# Side-chain swaps in a nanobody against a DjlA domain protein

The target is the co-chaperone DjlA N-terminal domain-containing protein from Rhodothermales.

Target sequence: MIERDFLLRQVHQLAQVLAAVIGRRGEGDHVEAEEALAEGLQSTLGVRLDRLRAMSRPEVTALVSEDGAVSAEKAVALADVLSEDAEAEGRVRARWLYEAALAVGGPVPFDVQARLDALPEG

Starting nanobody, numbered sequentially along the chain: QVQLQESGGGLVQAGGSLRLSCAASGSTLGILRTGWYRQAPGKQRELVAHSYSGGNTYYADSVKGRFTISRDNAKNTVYLQMNSLKPEDTAVYYCNAAVLRGPYSIEFYWGQGTQVTVSS

The two are predicted to dock like this:
């Protein structure tokens, strides 16, 4: 299905963004990590990072919804990326996205609750 | 796919030291980052330290200068040396690894946790 293929490409792109951010952080390249985060979100979702950090819960939930229904895979993938944001506002959105994925009631990775619990404060 | 086994927890007096170990086994190729988190009763799990495969480290402010994360790549093991322990460090300590699985997947693995209790 075209819709499934598109969703998988976005989920895969978000995983690549996450790997790039973690890699840049691991080299001490914090500015480059922020650039990788921002560029990856723009390229994958068409959203600037500063806009995403300001979104309401319904707005950020809509980014990961298809036809009014949350895609748990996309929600978890985006939450994983935003959990690496150096700014607390990105991590707040990661929390909301993990919560949204858990609320769907479908299959999610076993450890999503643990990822949610591990989000840094401030 | 990856199993993480923590060890080294226990009861220790304030001011004492402990060394935690996190041994990784299984399909350990692709580990990007290994870290320690802790959770005290009634509190959220919090990040303590990360060790990145690229060499960098990170510490939470509450443990800087007292805790040191290190690794032994030959043993696939990450250590957390905890010095000058305080009662506030009492928690279950969990090991976590972020692992790249091919070009399209990041997986996270958690250990079962090891209890650290610091008495006054």
């Amino acid at each position: 299905m075209i819709e499934r293929d598109f969703l998988l490409r976005q989920v895969h792109q978000l995983a690549q963004v996450l790997a790039a951010v973690i890699g840049r952080r691991g080299e001490g390249d914090h500015v480059e990590a922020e650039e990788a985060l921002a560029e990856g979100l723009q390229s994958t979702l068409g959203v600037r990072l500063d806009r995403l950090r300001a979104m309401s819960r319904p707005e950020v939930t809509a980014l990961v919804s298809e036809d009014g229904a949350v895609s748990a895979e996309k929600a978890v993938a985006l939450a994983d990326v935003l959990s690496e944001d150096a700014e607390a506002e990105g991590r707040v959105r990661a929390r909301w996205l993990y919560e949204a994925a858990l609320a769907v009631g479908g299959p999610v990775p076993f450890d999503v609750q643990a990822r949610l619990d591990a989000l840094p404060e401030g | 796919q990856v199993q993480l086994q923590e060890s080294g927890g226990g009861l220790v007096q304030a001011g004492g030291s402990l060394r935690l170990s996190c041994a990784a086994s299984g399909s350990t190729l692709g580990i990007l980052r290994t870290g320690w988190y802790r959770q005290a009763p009634g509190k959220q799990r919090e990040l303590v330290a990360h060790s990145y495969s690229g060499g960098n480290t990170y510490y939470a402010d509450s443990v800087k200068g007292r805790f040191t994360i290190s690794r032994d790549n030959a043993k696939n093991t990450v250590y957390l040396q905890m010095n000058s322990l305080k009662p506030e460090d009492t928690a279950v300590y969990y090991c976590n690894a972020a692992v790249l699985r091919g070009p399209y997947s990041i997986e996270f693995y958690w250990g079962q946790g090891t209890q650290v209790t610091v008495s006054s």

Nothing here is measured: every structure and every effect comes from a model that predicts protein structures.

## Round 1: Asn56Gly

Asn56Gly, in the binder's CDR2, is predicted to leave the stability of the complex about the same. Asn56 rests against target Gly26, forms a backbone-to-backbone hydrogen bond with it, and also hydrogen bonds to the backbone of target Arg25. Glycine keeps only the bond between backbones, which needs no side chain.

The asparagine side chain may add little, or glycine's freedom in the loop may offset its loss. The starting design remains the parent, the best design so far and the one on which the next swap is made.

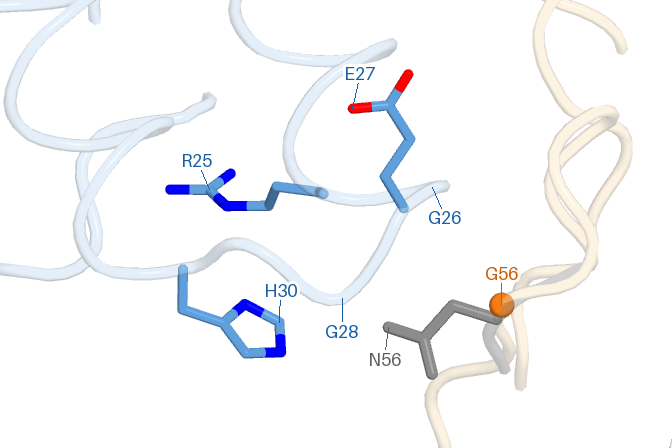
Asn56Gly near target Arg25, Gly26 and Glu27, with the old side chain in gray, the new residue in orange and target residues in blue. Only one of the repeated predictions is pictured each time, with dashes for its possible hydrogen bonds; the text counts only contacts that most of the models share.

## Round 2: Arg33Gly and Tyr104Phe

Together, Arg33Gly in CDR1 and Tyr104Phe in CDR3 are predicted to destabilize the complex severely. In the parent, Arg33 lies against target Ile22 and forms a salt bridge with target Glu84, while Tyr104 meets target His12 and Gln16. The variant cannot be placed reliably on the target, so its contacts are unknown.

Glycine removes both a positive charge and a long aliphatic stem, whereas phenylalanine removes only a hydroxyl. That makes position 33 the likelier cause, although this pair cannot establish it. Neither swap is kept.

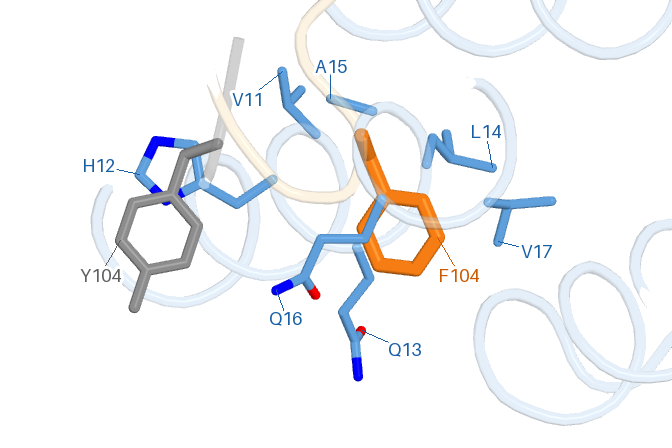
Tyr104Phe, with the variant laid onto the parent's pose, near target His12, Ala15 and Gln16.

## Round 3: Pro103Gly

The CDR3 swap Pro103Gly is predicted to stabilize the complex. Proline only grazes target Gln16, a helix residue, whereas glycine makes a backbone hydrogen bond to it. Nearby in the loop, binder Leu100 gains contact with target Ala19.

Proline restricts the backbone and has no amide hydrogen to donate. Removing its ring plausibly lets CDR3 settle against the helix and offer its backbone to the glutamine. The Gly103 design becomes the parent.

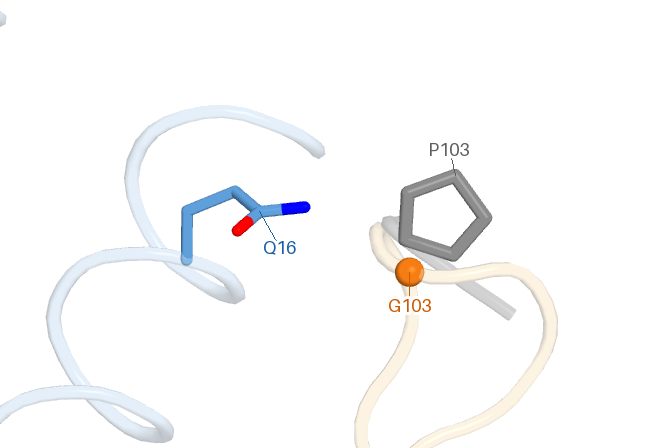
Pro103Gly beside target Gln16.

## Round 4: Arg33Lys and Tyr52Phe

Pairing Arg33Lys in CDR1 with Tyr52Phe in CDR2 is predicted to destabilize the complex strongly. Lys33 keeps the contact with target Ile22 and the salt bridge to target Glu84, but its charge now sits close to the similarly positive target Arg25. Phe52 covers target Ile22, Arg25 and Gly26, as tyrosine does. Elsewhere, binder Gln44 reaches target Asp117, and binder Phe108 loses target Leu18.

Charge repulsion is one plausible cost and the missing tyrosine hydroxyl is another, and this round does not separate them. Even conservative swaps can fare badly while preserving most contacts. The parent is unchanged.

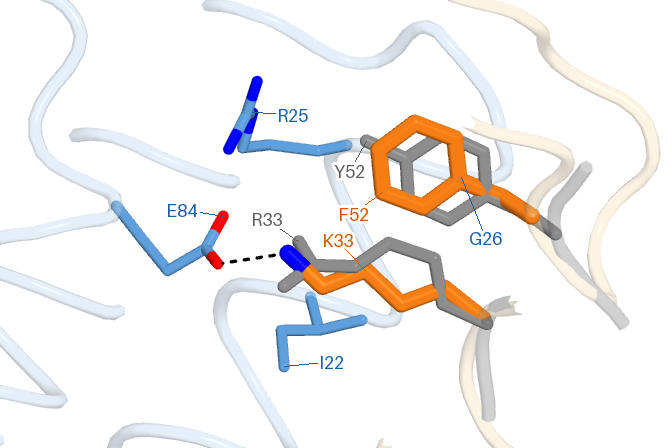
Arg33Lys and Tyr52Phe among target Ile22, Arg25, Gly26 and Glu84.

## Round 5: Ile106Phe

In CDR3, Ile106Phe is predicted to destabilize the complex. Ile106 sits on a nonpolar patch of helix formed by target Ala15, Leu18 and Ala19. Phenylalanine covers the same patch and extends to target Ile22, while binder Leu32 loses its own contact with that residue.

The larger ring seems to take space that a neighbor already fills, so its extra reach may amount to crowding. Ile106 stays.

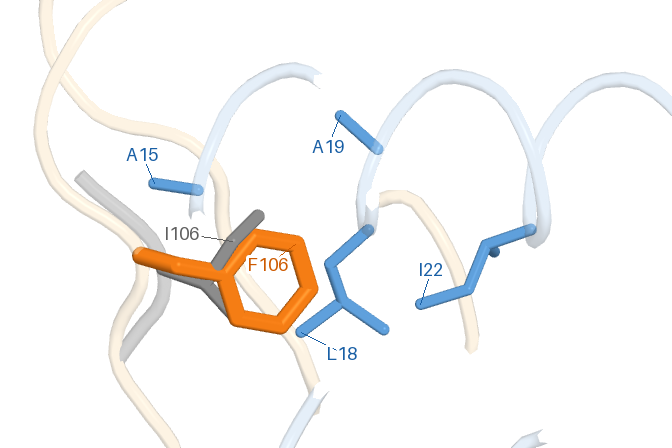
Ile106Phe against target Ala15, Leu18, Ala19 and Ile22.

## Round 6: Gly54Leu and Ser105Glu

This round combines Gly54Leu in CDR2 with Ser105Glu in CDR3, and the predicted result is a large destabilization. Leu54 lies against target Gly26 and Glu27, where the binder's glycine only skims Gly26. Position 105 has marginal contact with target Ala15 as either serine or glutamate.

The rest of CDR3 changes more. Binder Tyr104 gains contact with target Gln16, but binder Gly103 loses its hydrogen bond to that residue and binder Ile106 loses target Ala15. A disturbed CDR3 may outweigh the new CDR2 contact, though either swap could be responsible. Both are dropped.

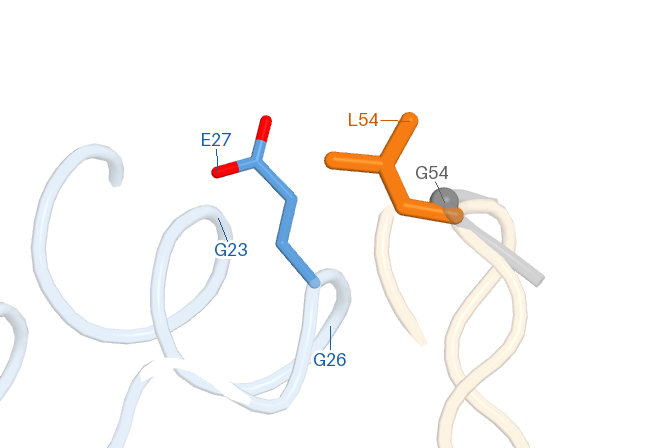
Gly54Leu near target Gly23, Gly26 and Glu27.

## Round 7: Tyr58Asp and Leu100Phe

Tyr58Asp in CDR2 and Leu100Phe in CDR3 are jointly predicted to stabilize the complex. Position 58 has no persistent contact with the target before or after. At position 100, leucine touches target Ala19, and phenylalanine spans both Ala19 and Gln16.

These target residues lie about a helical turn apart, and alanine's small side chain leaves room for a flat ring. The contacts therefore point toward Phe100, but an indirect effect of Asp58 cannot be excluded. Both swaps pass into the new parent.

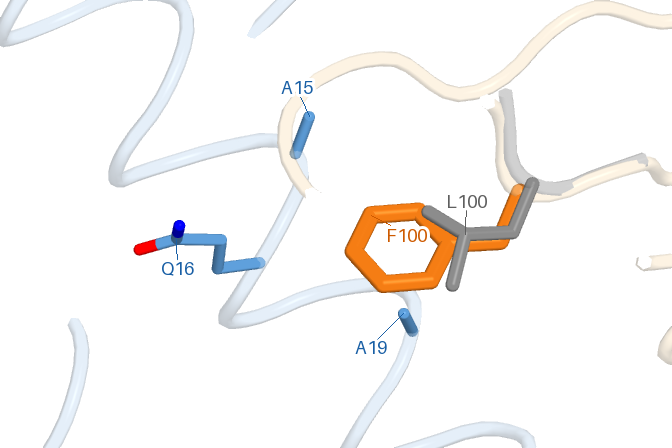
Leu100Phe alongside target Ala15, Gln16 and Ala19.

## Round 8: Gly55Ser and Tyr104Gln

With Gly55Ser in CDR2 and Tyr104Gln in CDR3, the predicted stability is essentially unchanged. Gly55 has a backbone-to-backbone hydrogen bond with target Gly26, which fades to a light touch with serine. Gln104 lies against target His12 just as tyrosine does.

Unless opposing effects cancel, neither that hydrogen bond nor an aromatic ring at 104 appears essential. The parent keeps Gly55 and Tyr104.

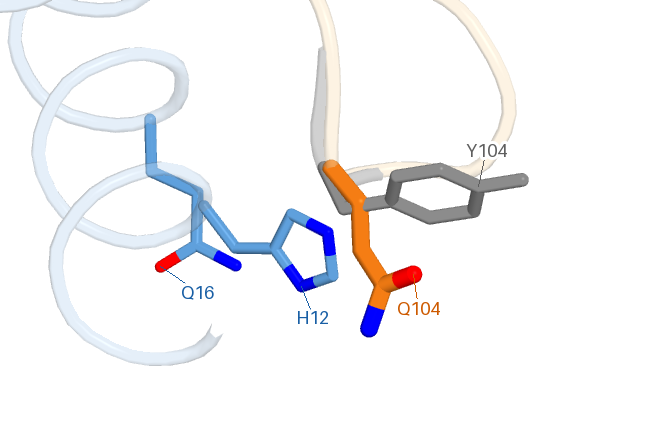
Tyr104Gln next to target His12 and Gln16.

## Round 9: Ala98Val and Phe108Tyr

The CDR3 pair Ala98Val and Phe108Tyr is predicted to stabilize the complex. Valine, like alanine, only brushes target Ile22. In the current parent Phe108 rests on target Arg115, and tyrosine keeps that contact while also reaching target Asp80. Binder Phe100 additionally extends to target Ala15.

A ring with a polar tip plausibly suits this charged patch, since it can lie along an arginine while presenting a hydroxyl near an aspartate. Valine might instead help by shaping the loop, so the gain belongs to the pair. Both are carried forward.

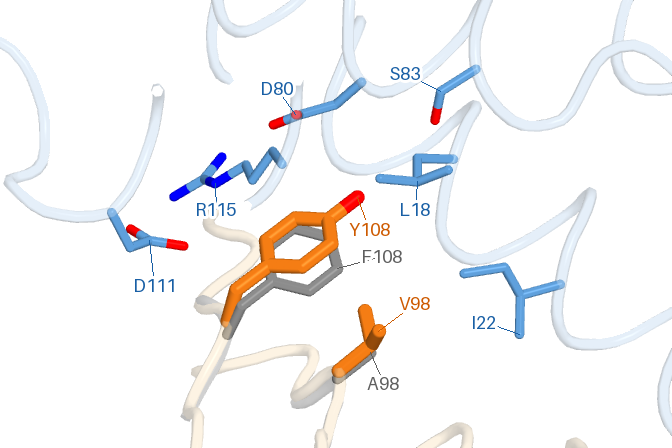
Ala98Val and Phe108Tyr with target Leu18, Ile22, Asp80 and Arg115.

## Round 10: Ile106Val and Tyr108Gln

Making Ile106Val and Tyr108Gln together in CDR3 is predicted to destabilize the complex greatly. Valine retains target Ala15 and Leu18 but no longer reaches Ala19. Glutamine retains target Arg115 but gives up Asp80. Binder Tyr104 also loses target His12.

Both swaps shrink side chains that face the target, and the likely result is a looser fit along CDR3. How the cost divides between them is unknown. The parent stands.

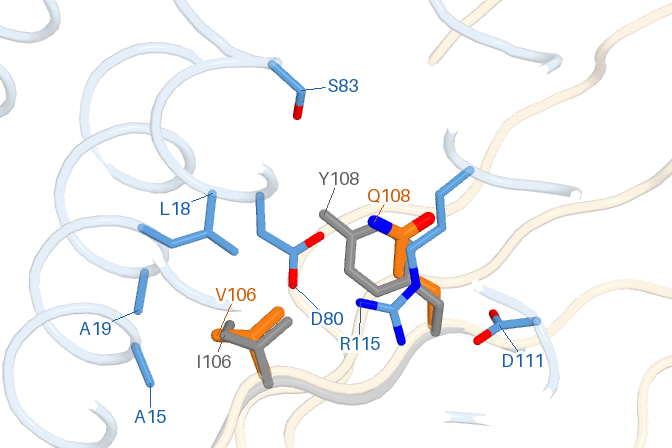
Ile106Val and Tyr108Gln with target Ala15, Leu18, Ala19, Asp80 and Arg115.

## Round 11: Gly103Arg and Tyr108Leu

For Gly103Arg with Tyr108Leu, both in CDR3, the prediction is a sharply destabilized complex. Arg103 loses the backbone hydrogen bond to target Gln16 and makes only glancing contact with that residue and target His12. Leu108 stays on target Arg115 without reaching Asp80, and binder Phe100 slips off target Ala15.

Neither polar glutamine nor nonpolar leucine reproduces tyrosine's reach at 108. This suggests that the ring matters, although each replacement comes with a second swap. Neither change is adopted.

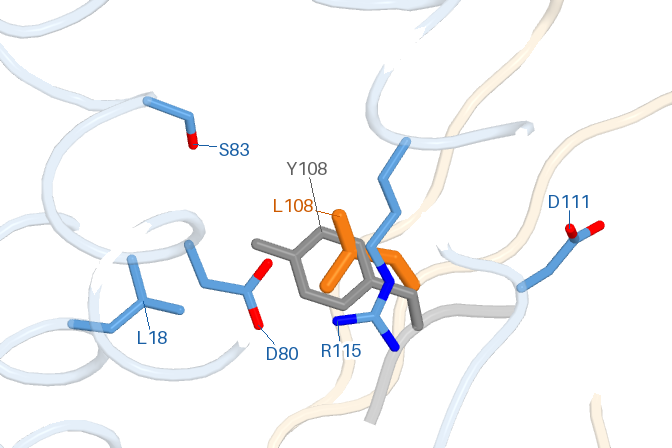
Tyr108Leu near target Leu18, Asp80, Ser83, Asp111 and Arg115.

## Round 12: Arg33Leu and Ser105Leu

Arg33Leu in CDR1, combined with Ser105Leu in CDR3, is predicted to destabilize the complex heavily. No dependable arrangement of the two proteins emerges, so only the parent's contacts can guide an explanation. There, Ser105 scarcely meets target Ala15, while Arg33 engages target Ile22 and Glu84.

Leucine could supply nonpolar contact with the isoleucine but cannot form a salt bridge with the glutamate. Loss of the charge is a reasonable suspect, with added bulk at 105 also possible. Both swaps are discarded.

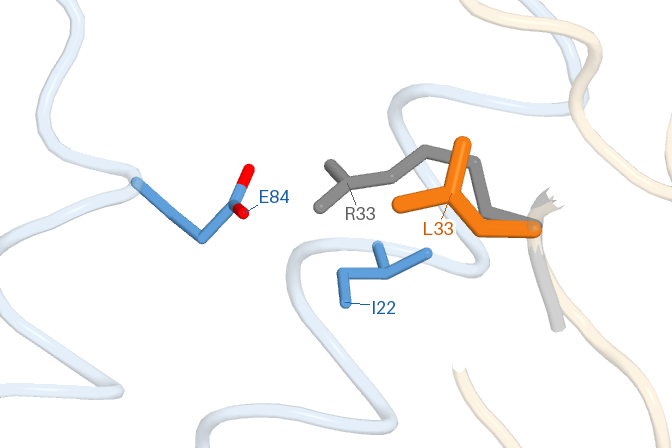
Arg33Leu, with the variant superimposed on the parent's pose, near target Ile22 and Glu84.

## Round 13: Gly103Ala

On its own, Gly103Ala in CDR3 is predicted to neither stabilize nor destabilize the complex appreciably. Alanine preserves the backbone hydrogen bond to target Gln16.

Glycine's unusual flexibility therefore seems unnecessary here. The bond is present with glycine and alanine and absent in the proline and arginine designs, which suggests that a small residue with an ordinary backbone is enough. Gly103 remains in the parent.

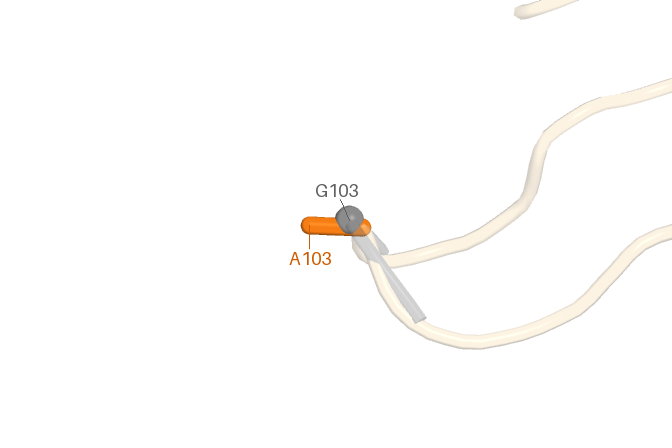
Gly103Ala, with no target residue close enough to be drawn.

## Round 14: Leu32Arg and Arg33Asp

The adjacent CDR1 swaps Leu32Arg and Arg33Asp are predicted to destabilize the complex by a wide margin. In the parent, Leu32 covers target Ala19 and Ile22, and Arg33 pairs with target Glu84. The variant's placement is too uncertain for contacts to be read.

In the parent's arrangement, Arg32 would bring a charge onto a nonpolar patch and Asp33 would face another acid. Either could be costly, and moving the arginine one position along evidently does not compensate. The parent is retained.

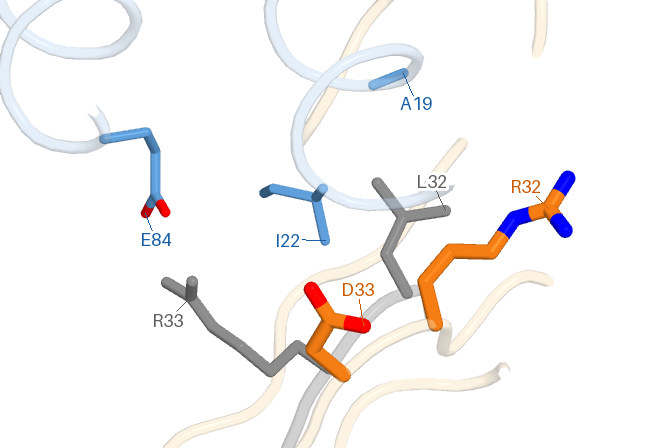
Leu32Arg and Arg33Asp, with the variant overlaid on the parent's pose, near target Ala19, Ile22 and Glu84.

## Round 15: Tyr52Phe and Val98Trp

When Tyr52Phe in CDR2 accompanies Val98Trp in CDR3, the complex is predicted to be strongly destabilized. Phe52 again keeps target Ile22, Arg25 and Gly26. Where valine hardly reaches the target, Trp98 contacts its Leu18, Ile22 and Asp80 and hydrogen bonds to its Glu84.

Meanwhile, binder Arg33 leaves target Ile22 and comes close to the positive target Arg25, and binder Phe100 loses target Ala15 and Gln16. The bulky indole may be displacing useful neighbors. However, both designs containing Phe52 fare poorly, so the missing hydroxyl may also matter. Neither swap is kept.

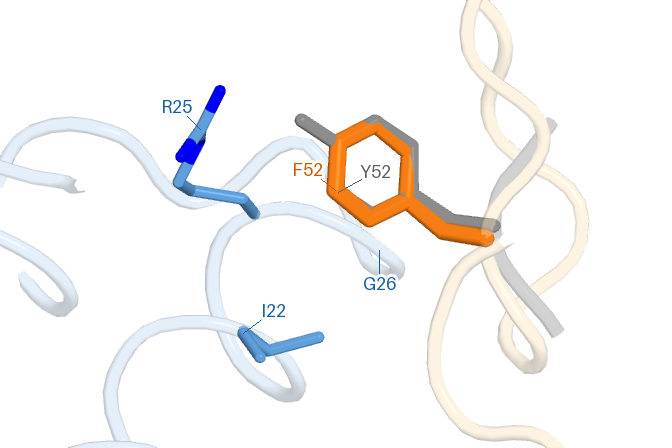
Tyr52Phe against target Ile22, Arg25 and Gly26.

## Round 16: Tyr52Gln

The single CDR2 swap Tyr52Gln is predicted to destabilize the complex severely. Glutamine keeps contact with target Arg25 and Gly26 and adds a hydrogen bond to the Gly26 backbone, but it loses target Ile22.

Here the effect can be assigned to position 52 alone. The new hydrogen bond apparently cannot replace a broad ring lying over a nonpolar side chain. Tyr52 stays.

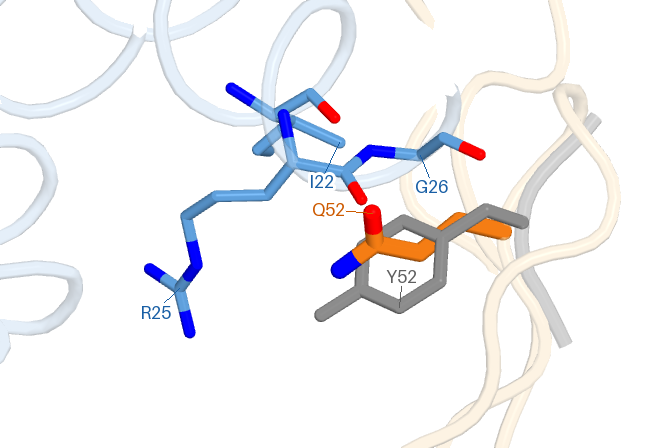
Tyr52Gln beside target Ile22, Arg25 and Gly26.

## The final design

The best design is the parent from round 9, which carries Tyr58Asp, Ala98Val, Leu100Phe, Pro103Gly and Phe108Tyr. It is predicted to form a far more stable complex than the starting nanobody, and its interface is modelled with confidence.

Final sequence: QVQLQESGGGLVQAGGSLRLSCAASGSTLGILRTGWYRQAPGKQRELVAHSYSGGNTDYADSVKGRFTISRDNAKNTVYLQMNSLKPEDTAVYYCNAVVFRGGYSIEYYWGQGTQVTVSS

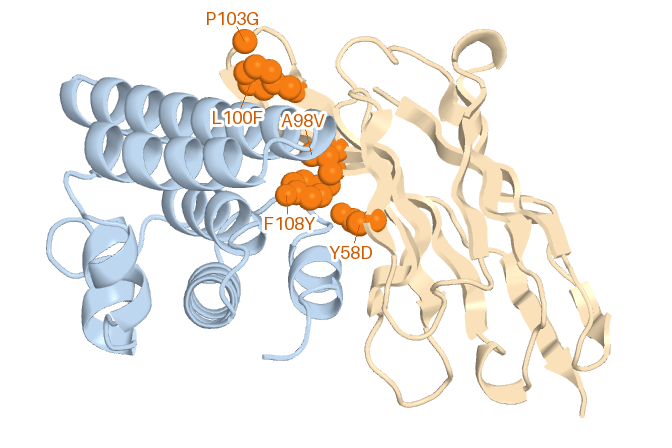
The whole final complex, with the target in pale blue, the binder in pale orange and side chains that differ from the start as orange spheres.

## What this target wants from a binder

The predictions favor well-fitted nonpolar cover for the helix face formed by target Ala15, Leu18, Ala19 and Ile22. Binder Leu32 and Ile106 supply medium-sized aliphatic side chains, while Tyr52 and Phe100 supply rings. Single swaps support isoleucine over phenylalanine at 106 and tyrosine over glutamine at 52, whereas the support for Phe100 comes from a pair.

Around that face, they favor arginine at binder position 33 for the salt bridge with target Glu84, and tyrosine at 108 against target Asp80 and Arg115. Both preferences are inferred from paired swaps. Position 103 does best with glycine or alanine, whose backbone can bond to target Gln16. The binder's framework residues Tyr37, Arg45 and Trp110 contact the target between Asp111 and Ala118 but are untested, and positions 55, 56 and 104 tolerate at least some change.

The predictions argue against proline at 103, against removing the positive charge at 33, and against shifting that charge toward target Arg25. They also suggest caution with bulk at 54, 98 and 106, where variants gain local contacts while other binder residues lose theirs.